A tryptophan in a loop is the landmark of this site on the target, a DUF192 domain-containing protein from Pseudomonadota. Just beyond it runs a short strand in which methionine and leucine alternate with arginines. The binder is a 124-residue nanobody, numbered sequentially along its chain rather than by an antibody convention. Every structure and every shift in binding described here is computed, not measured.

Target sequence: MRRGVILRGGVPIVPLAWRADRPWSRMRGLLGRARLADGARQALWLVPCGSVHTAGMGYPLDIVFLDRGGRVLDCCEGVRPWRMRLGRGAHQTVEMAPGGIAALGPVRGEEWQWLRSEP

Starting nanobody: QVQLVETGGGLVQPGGSLRLSCTASGFTFGDYFMNWVRQAPGKGLEWLSGILDEINFISYADSVKGRFTISRDNAKNTLYLQMNSLQPDDTAVYFCARFPVEYPGEDTGDPVYWGQGTQVTVSS

The predicted pose of the binder on its target:
Amino acid sequence: MRRGVILRGGVPIVPLAWRADRPWSRMRGLLGRARLADGARQALWLVPCGSVHTAGMGYPLDIVFLDRGGRVLDCCEGVRPWRMRLGRGAHQTVEMAPGGIAALGPVRGEEWQWLRSEP
Amino acid sequence: QVQLVETGGGLVQPGGSLRLSCTASGFTFGDYFMNWVRQAPGKGLEWLSGILDEINFISYADSVKGRFTISRDNAKNTLYLQMNSLQPDDTAVYFCARFPVEYPGEDTGDPVYWGQGTQVTVSS
Repeated sequence: MRRGVILRGGVPIVPLAWRADRPWSRMRGLLGRARLADGARQALWLVPCGSVHTAGMGYPLDIVFLDRGGRVLDCCEGVRPWRMRLGRGAHQTVEMAPGGIAALGPVRGEEWQWLRSEP
Repeated sequence: QVQLVETGGGLVQPGGSLRLSCTASGFTFGDYFMNWVRQAPGKGLEWLSGILDEINFISYADSVKGRFTISRDNAKNTLYLQMNSLQPDDTAVYFCARFPVEYPGEDTGDPVYWGQGTQVTVSS
């Protein structure tokens, strides 16, 4: 996974975001990964990804569904373990620990972008 | 009413193989994310694999990747788990499970539905 930041309209909103861009892993979410910091401090950006499952997780997940251009389509706050969520029209997905959606207040149609940080 | 019935468990030697089946009824099988989960003696639930018919996605836990293969036959309402290279720490009760699949804003509160499980024992 590559390390970066998330921007909204050119303004940084998540200071640490890892990007995973393997098609065969788009349904894995955070399974087997260390817990993200609460709120909007850390995120996982999944591309291509139109669905998320929370099987085997030990904590709830905040999910933001994005279209191919990075525009916010829908959000799911506090998705409990052992669930599957589908994003109508989604091509990318952002996962955060609980509180991320509350902190950022994503609005349908706003543009999010992932930018690579130096390793 | 939703029913899931697992079969195919048993005793097998280390390195051996088994194929588990889960026959489903009471819902439109092809529409749902179907999963295998196991519980080893004295341990919690371990998710192993899931298959989503709608987008044909398949996912595996790292502990079984490369050894186990999930598949489904929607015409027979049956979910399968082919388990190869079995080791003693694969000894567990294996459950078929139907997870809730929802869109944003469509949270139904639906439960996970579980079968009664089938015992797999890997022992010399």

In the starting model, the binder's V37, L45, W47 and F99 surround that tryptophan, target W82. CDR3 pairs its backbone with target M84 and L86 and forms salt bridges with target R85 and R88. Each mutant is made from, and compared with, the best design so far, called the current lead.

## Mutant 1: V101D

V101D likely makes the nanobody a far looser binder than the starting design. In CDR3, V101 rests against target M84 and L86, whereas the aspartate mutant has no reliable modelled placement. Burying a charge against these nonpolar side chains would mean stripping away its water with nothing in return, a plausible reason for the loss. The starting design remains the current lead.

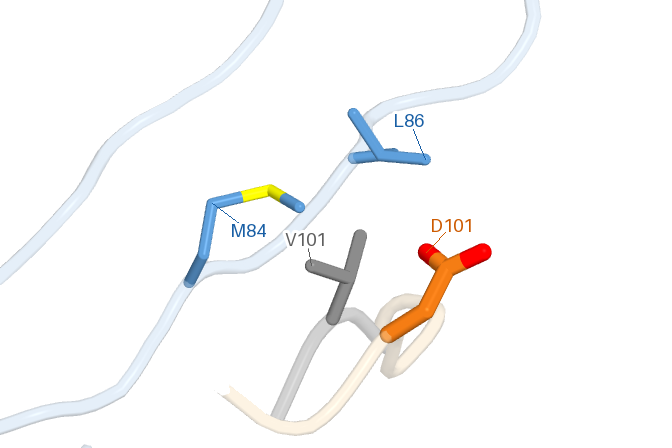
V101D beside target M84 and L86, with the old side chain in gray, the new one in orange and target residues in blue. The close-ups each come from a single predicted structure, whose polar contacts are dashed; some don't hold up in repeat predictions, and the text doesn't count them.

## Mutant 2: D107E

D107E neither helps nor hurts predicted binding. This CDR3 residue forms a salt bridge with target R85 as either aspartate or glutamate, so the loop appears to accommodate the extra methylene. The current lead keeps D107.

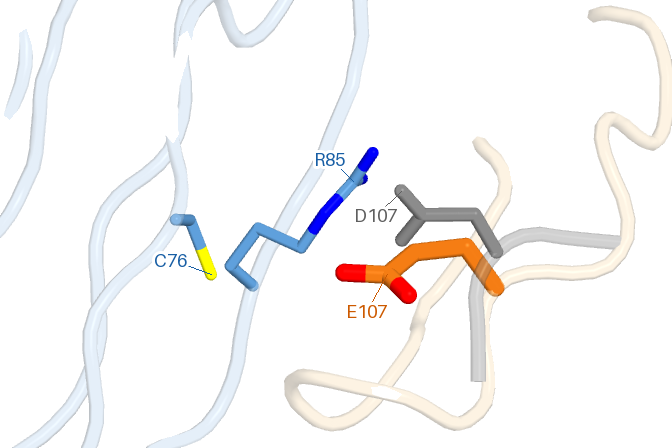
D107E with target C76 and R85.

## Mutant 3: F33W

In the F33W mutant, modelled recognition of the target is better. In CDR1, F33 contacts target M27, H53 and M84. Tryptophan keeps H53 and M84 and exchanges M27 for R83, while binder W114 joins the framework residues around target W82. The broader indole may fill the space beside the target strand more fully. F33W is carried forward.

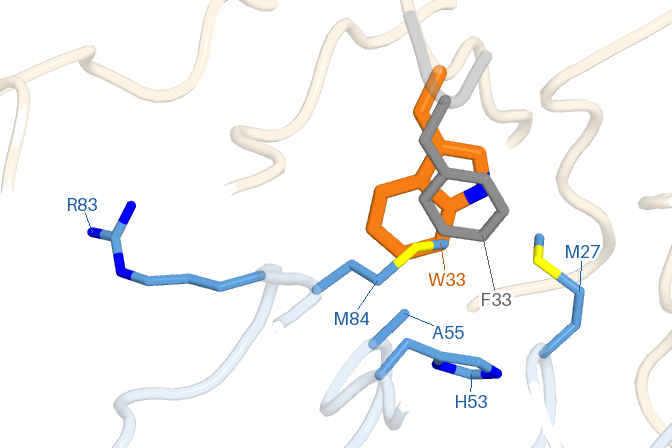
F33W among target M27, H53, A55, R83 and M84.

## Mutant 4: F99R

Put simply, F99R is predicted to make the nanobody stick much less tightly. F99, early in CDR3, lies against target A55 and W82, but with arginine the model cannot settle on a trustworthy complex. A positive charge probably suits neither this hydrophobic cluster nor the arginine-rich target surface beside it. The change is dropped.

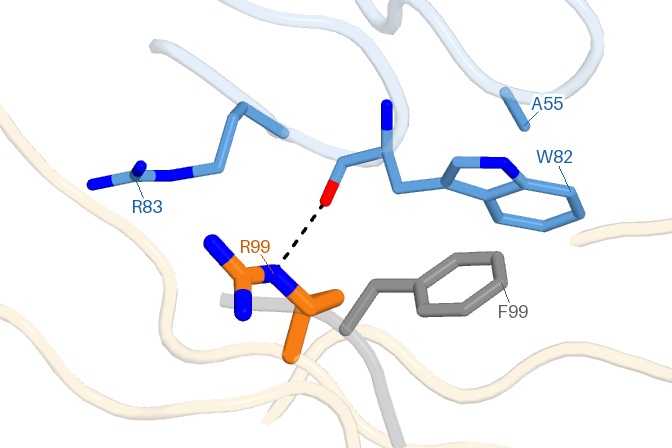
F99R with target A55, W82 and R83.

## Mutant 5: F57I

With F57I installed, the nanobody is expected to be a superior binder. This CDR2 phenylalanine touches target R26 and M27 in the starting model, but it has no persistent contact in the current lead, and neither does isoleucine. Elsewhere, binder D110 gains a backbone hydrogen bond to target R83. The contacts at position 57 do not explain the improvement. F57I joins F33W in the current lead.

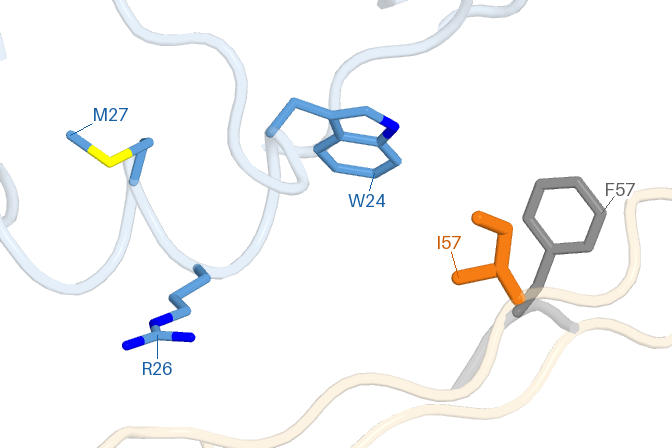
F57I with target W24, R26 and M27.

## Mutant 6: Y103E

Y103E likely loosens binding relative to the current lead. The CDR3 tyrosine leans on target L86 and R88. Glutamate stays against R88 and forms a salt bridge with it, but leaves L86, which binder P104 now touches. Binder E106 meanwhile loses its own bridge to R88. The change seems merely to relocate a charge pair at the cost of an aromatic surface, and Y103 stays.

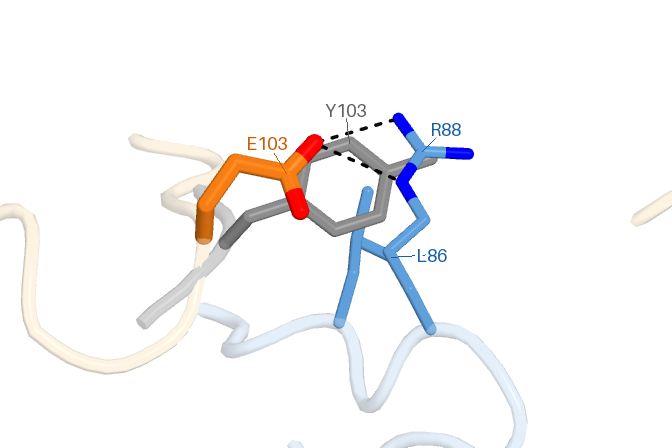
Y103E beside target L86 and R88.

## Mutant 7: P104A

P104A helps computed binding. The CDR3 proline sits against target F65, D74 and C76. Alanine retains F65 and D74 and adds a main-chain hydrogen bond with target L86, although binder D110 loses its bond to target R83. Proline has no amide hydrogen to donate, so replacing it plausibly lets CDR3 extend its pairing with the target strand. P104A is carried forward with F33W and F57I.

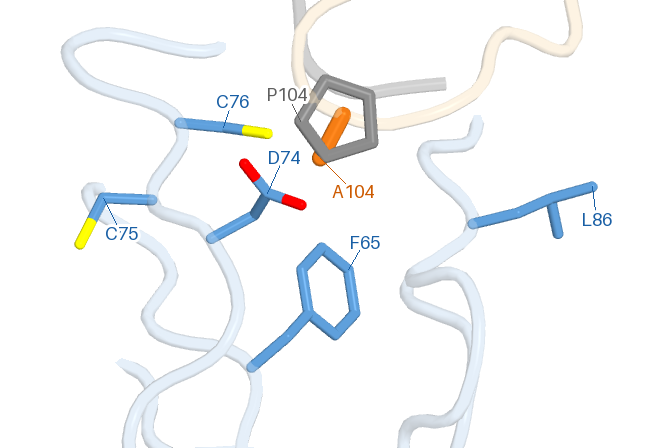
P104A among target F65, D74, C75, C76 and L86.

## Mutant 8: A104I

In the A104I mutant, predicted recognition is far poorer. Like alanine, isoleucine touches target F65 and D74 and bonds to the backbone of target L86, so the contacts leave the drop unexplained. A bulky, beta-branched side chain may strain the loop in this spot. The current lead keeps A104.

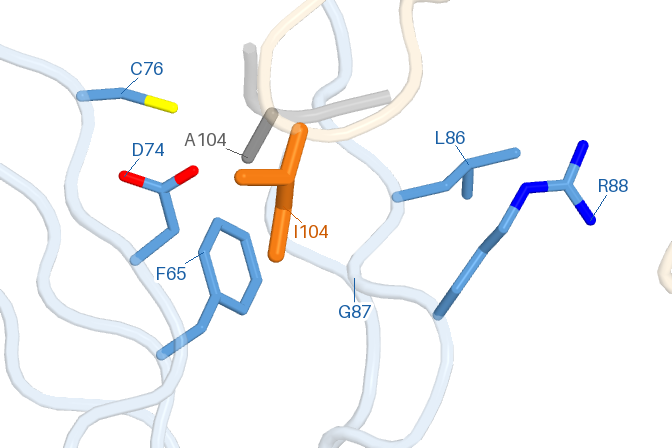
A104I with target F65, D74, C76, L86, G87 and R88.

## Mutant 9: P100A

P100A is expected to make the nanobody stick less tightly. Both residues at this CDR3 position share a backbone hydrogen bond with target M84, but only proline also rests on target R83. Losing that contact, and perhaps some rigidity, may account for the decline. P100 is retained.

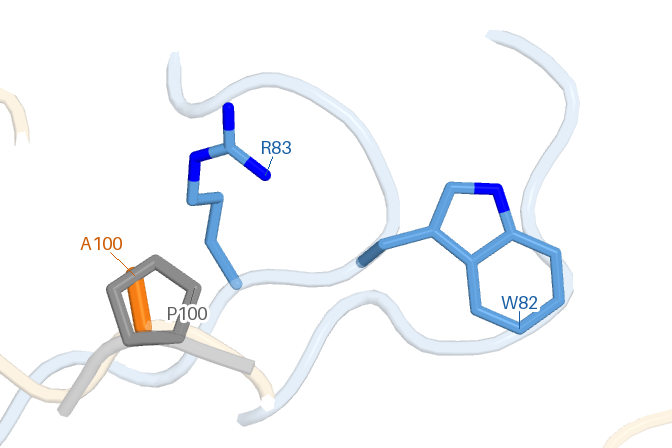
P100A beside target W82 and R83.

## Mutant 10: W33D

With W33D in place, the nanobody is predicted to be a greatly inferior binder. In the current lead, W33 spans target H53, A55, R83 and M84, while the aspartate mutant yields no dependable bound arrangement. A short carboxylate presumably cannot replace that broad surface, even with an arginine nearby. W33 stays.

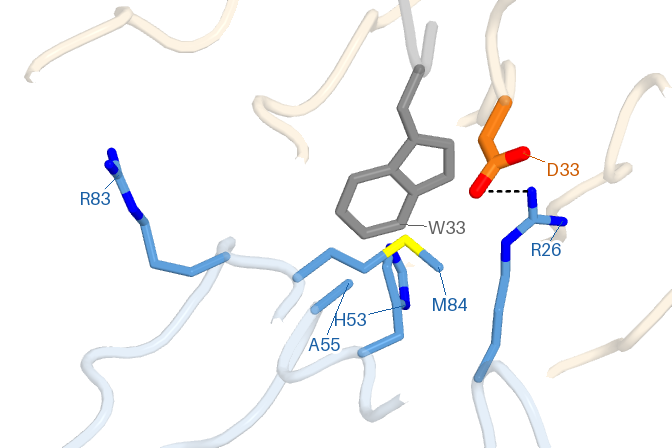
W33D with target R26, H53, A55, R83 and M84.

## Mutant 11: P100Q

P100Q likely leaves binding neither tighter nor looser. Glutamine preserves proline's contact with target R83 and the backbone bond with target M84, and adds hydrogen bonds to target R83 and R85. However, binder D107 loses its salt bridge with R85, so the gains and losses may cancel. The change is not adopted.

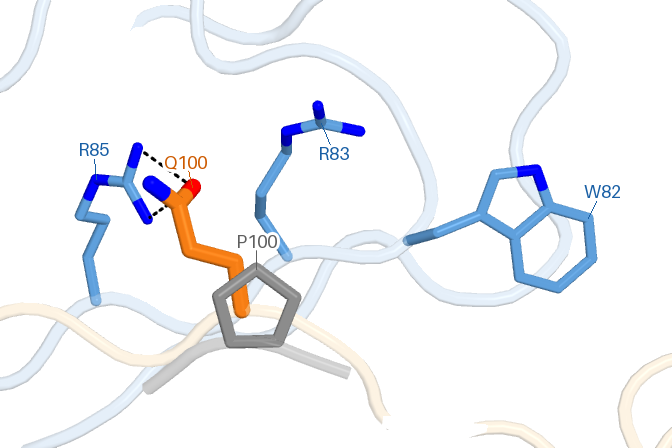
P100Q with target W82, R83 and R85.

## Mutant 12: A104Y

A104Y hurts modelled binding. Tyrosine keeps alanine's contacts with target F65, D74 and L86, reaches target L73, G87 and R88, and adds hydrogen bonds to target R85 and the R88 backbone. Binder I55 also meets target L86. Yet binder E106 and D107 lose their salt bridges with R88 and R85, suggesting that the ring wins its larger footprint by disturbing the rest of CDR3. Alanine remains.

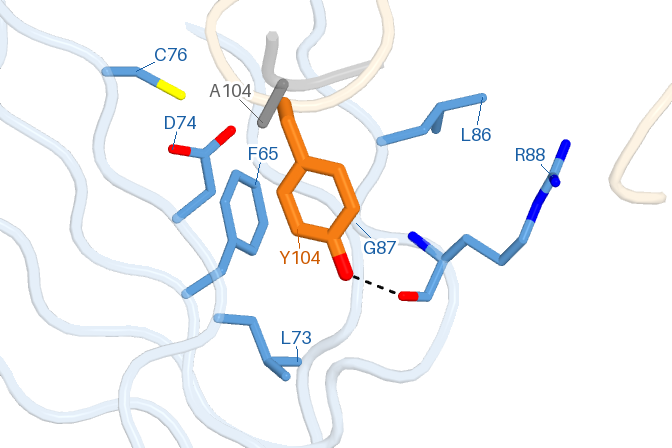
A104Y among target F65, L73, D74, C76, L86, G87 and R88.

## Mutant 13: S59N

In the S59N mutant, predicted recognition is essentially unchanged. The CDR2 serine only grazes target H53, and asparagine only brushes target M27 and L31. Binder V112 gains a contact with target W82 without evident benefit. Position 59 seems too peripheral for this small polar swap to matter, and serine is kept.

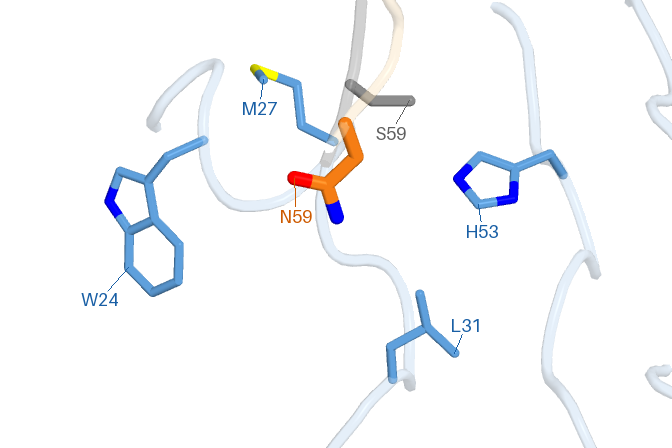
S59N with target W24, M27, L31 and H53.

## Mutant 14: V101P

V101P is predicted to make the nanobody hold the target far less tightly. Valine lies on target M84 and L86, but the proline mutant has no credible docked position. Although proline is nonpolar, its ring restricts the backbone and may distort the stretch where binder P100 and E102 pair with the target strand. The change is discarded.

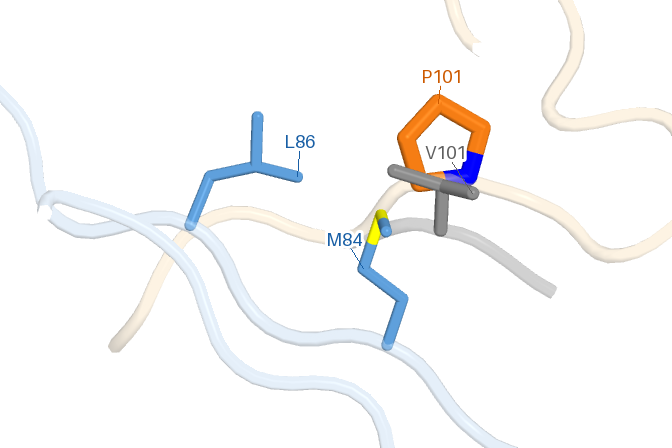
V101P beside target M84 and L86.

## Mutant 15: A104M

With A104M installed, the nanobody is expected to be an inferior binder. Methionine keeps target D74 and the backbone bond with target L86, trades target F65 for L73, G87 and R88, and adds a backbone hydrogen bond to target R85. Binder D107 loses its salt bridge with R85. Even a flexible side chain seems too large to sit where alanine does, and A104 stays.

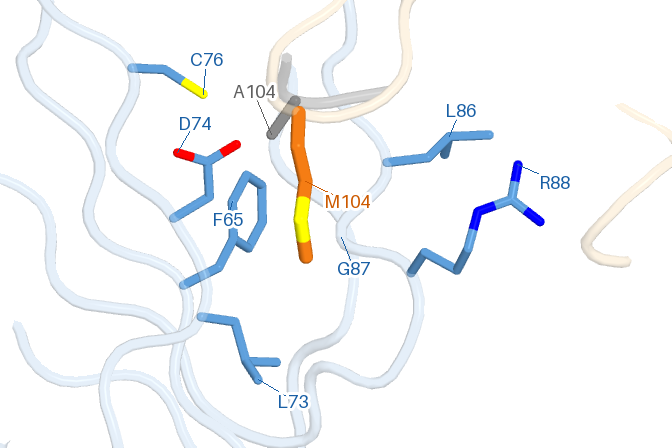
A104M among target F65, L73, D74, C76, L86, G87 and R88.

## Mutant 16: V101N

V101N likely makes a far looser binder than the current lead. Valine's fit against target M84 and L86 gives way to a complex too uncertain to interpret. Asparagine is neutral, which suggests that polarity or the loss of valine's strand-favoring shape is enough to do harm without a charge. V101 is kept.

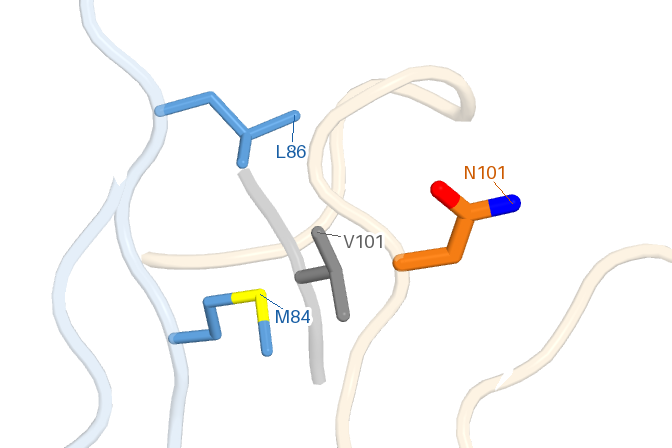
V101N, laid onto the earlier design's pose, beside target M84 and L86.

## Mutant 17: F99L

F99L neither helps nor hurts computed binding. Phenylalanine touches target A55 and W82, while leucine touches only W82. Taken with the arginine result, this suggests that the position needs hydrophobic bulk but not necessarily a ring. The current lead keeps F99.

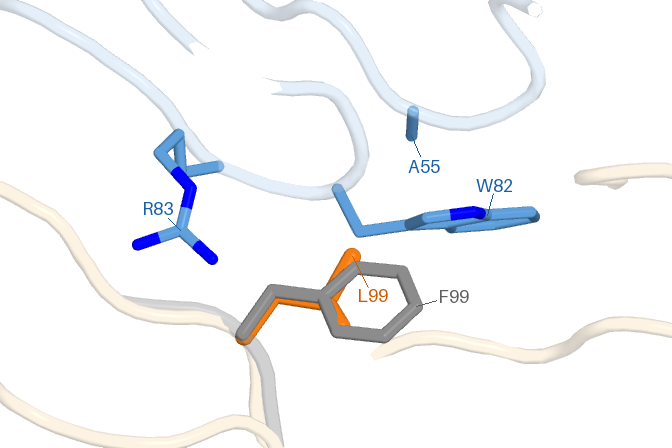
F99L with target A55, W82 and R83.

## The resulting design

The best design carries F33W, F57I and P104A. Its predicted binding is far better than that of the starting nanobody, though confidence in the modelled interface is only moderate.

Final nanobody: QVQLVETGGGLVQPGGSLRLSCTASGFTFGDYWMNWVRQAPGKGLEWLSGILDEINIISYADSVKGRFTISRDNAKNTLYLQMNSLQPDDTAVYFCARFPVEYAGEDTGDPVYWGQGTQVTVSS

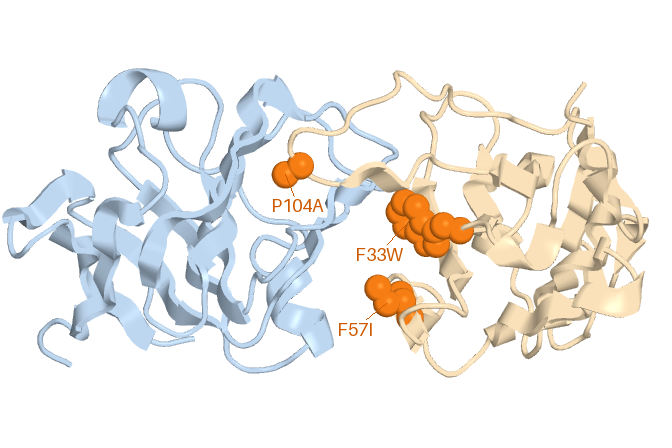
The whole final complex, with the target in pale blue, the binder in pale orange and the side chains that differ from the start as orange spheres.

## What this target wants

The predictions favor a CDR3 that runs along the target strand, with binder positions 100, 102 and 104 bonding to the backbone of target M84 and L86. Position 101 prefers nonpolar valine, and aspartate, asparagine and proline all bring large predicted losses. Position 104 does best with alanine, which is small and has a free backbone amide. Tyrosine, methionine and especially isoleucine fare worse there. Position 100 appears to need a side chain that reaches target R83, as proline and glutamine do, and position 103 favors tyrosine over glutamate.

Around this pairing, the models favor a large aromatic at binder position 33 and a hydrophobic cradle for target W82, built from binder V37, L45, W47, W114 and either phenylalanine or leucine at 99. Isoleucine is preferred to phenylalanine at binder position 57, for reasons that remain unclear. Binder E102, E106 and D107 supply acidic partners for target R85 and R88, with glutamate serving equally well at 107.

The predictions argue against putting charge into the nonpolar contacts at binder positions 33, 99 and 101, and against adding bulk at 104 merely because it touches more of the target.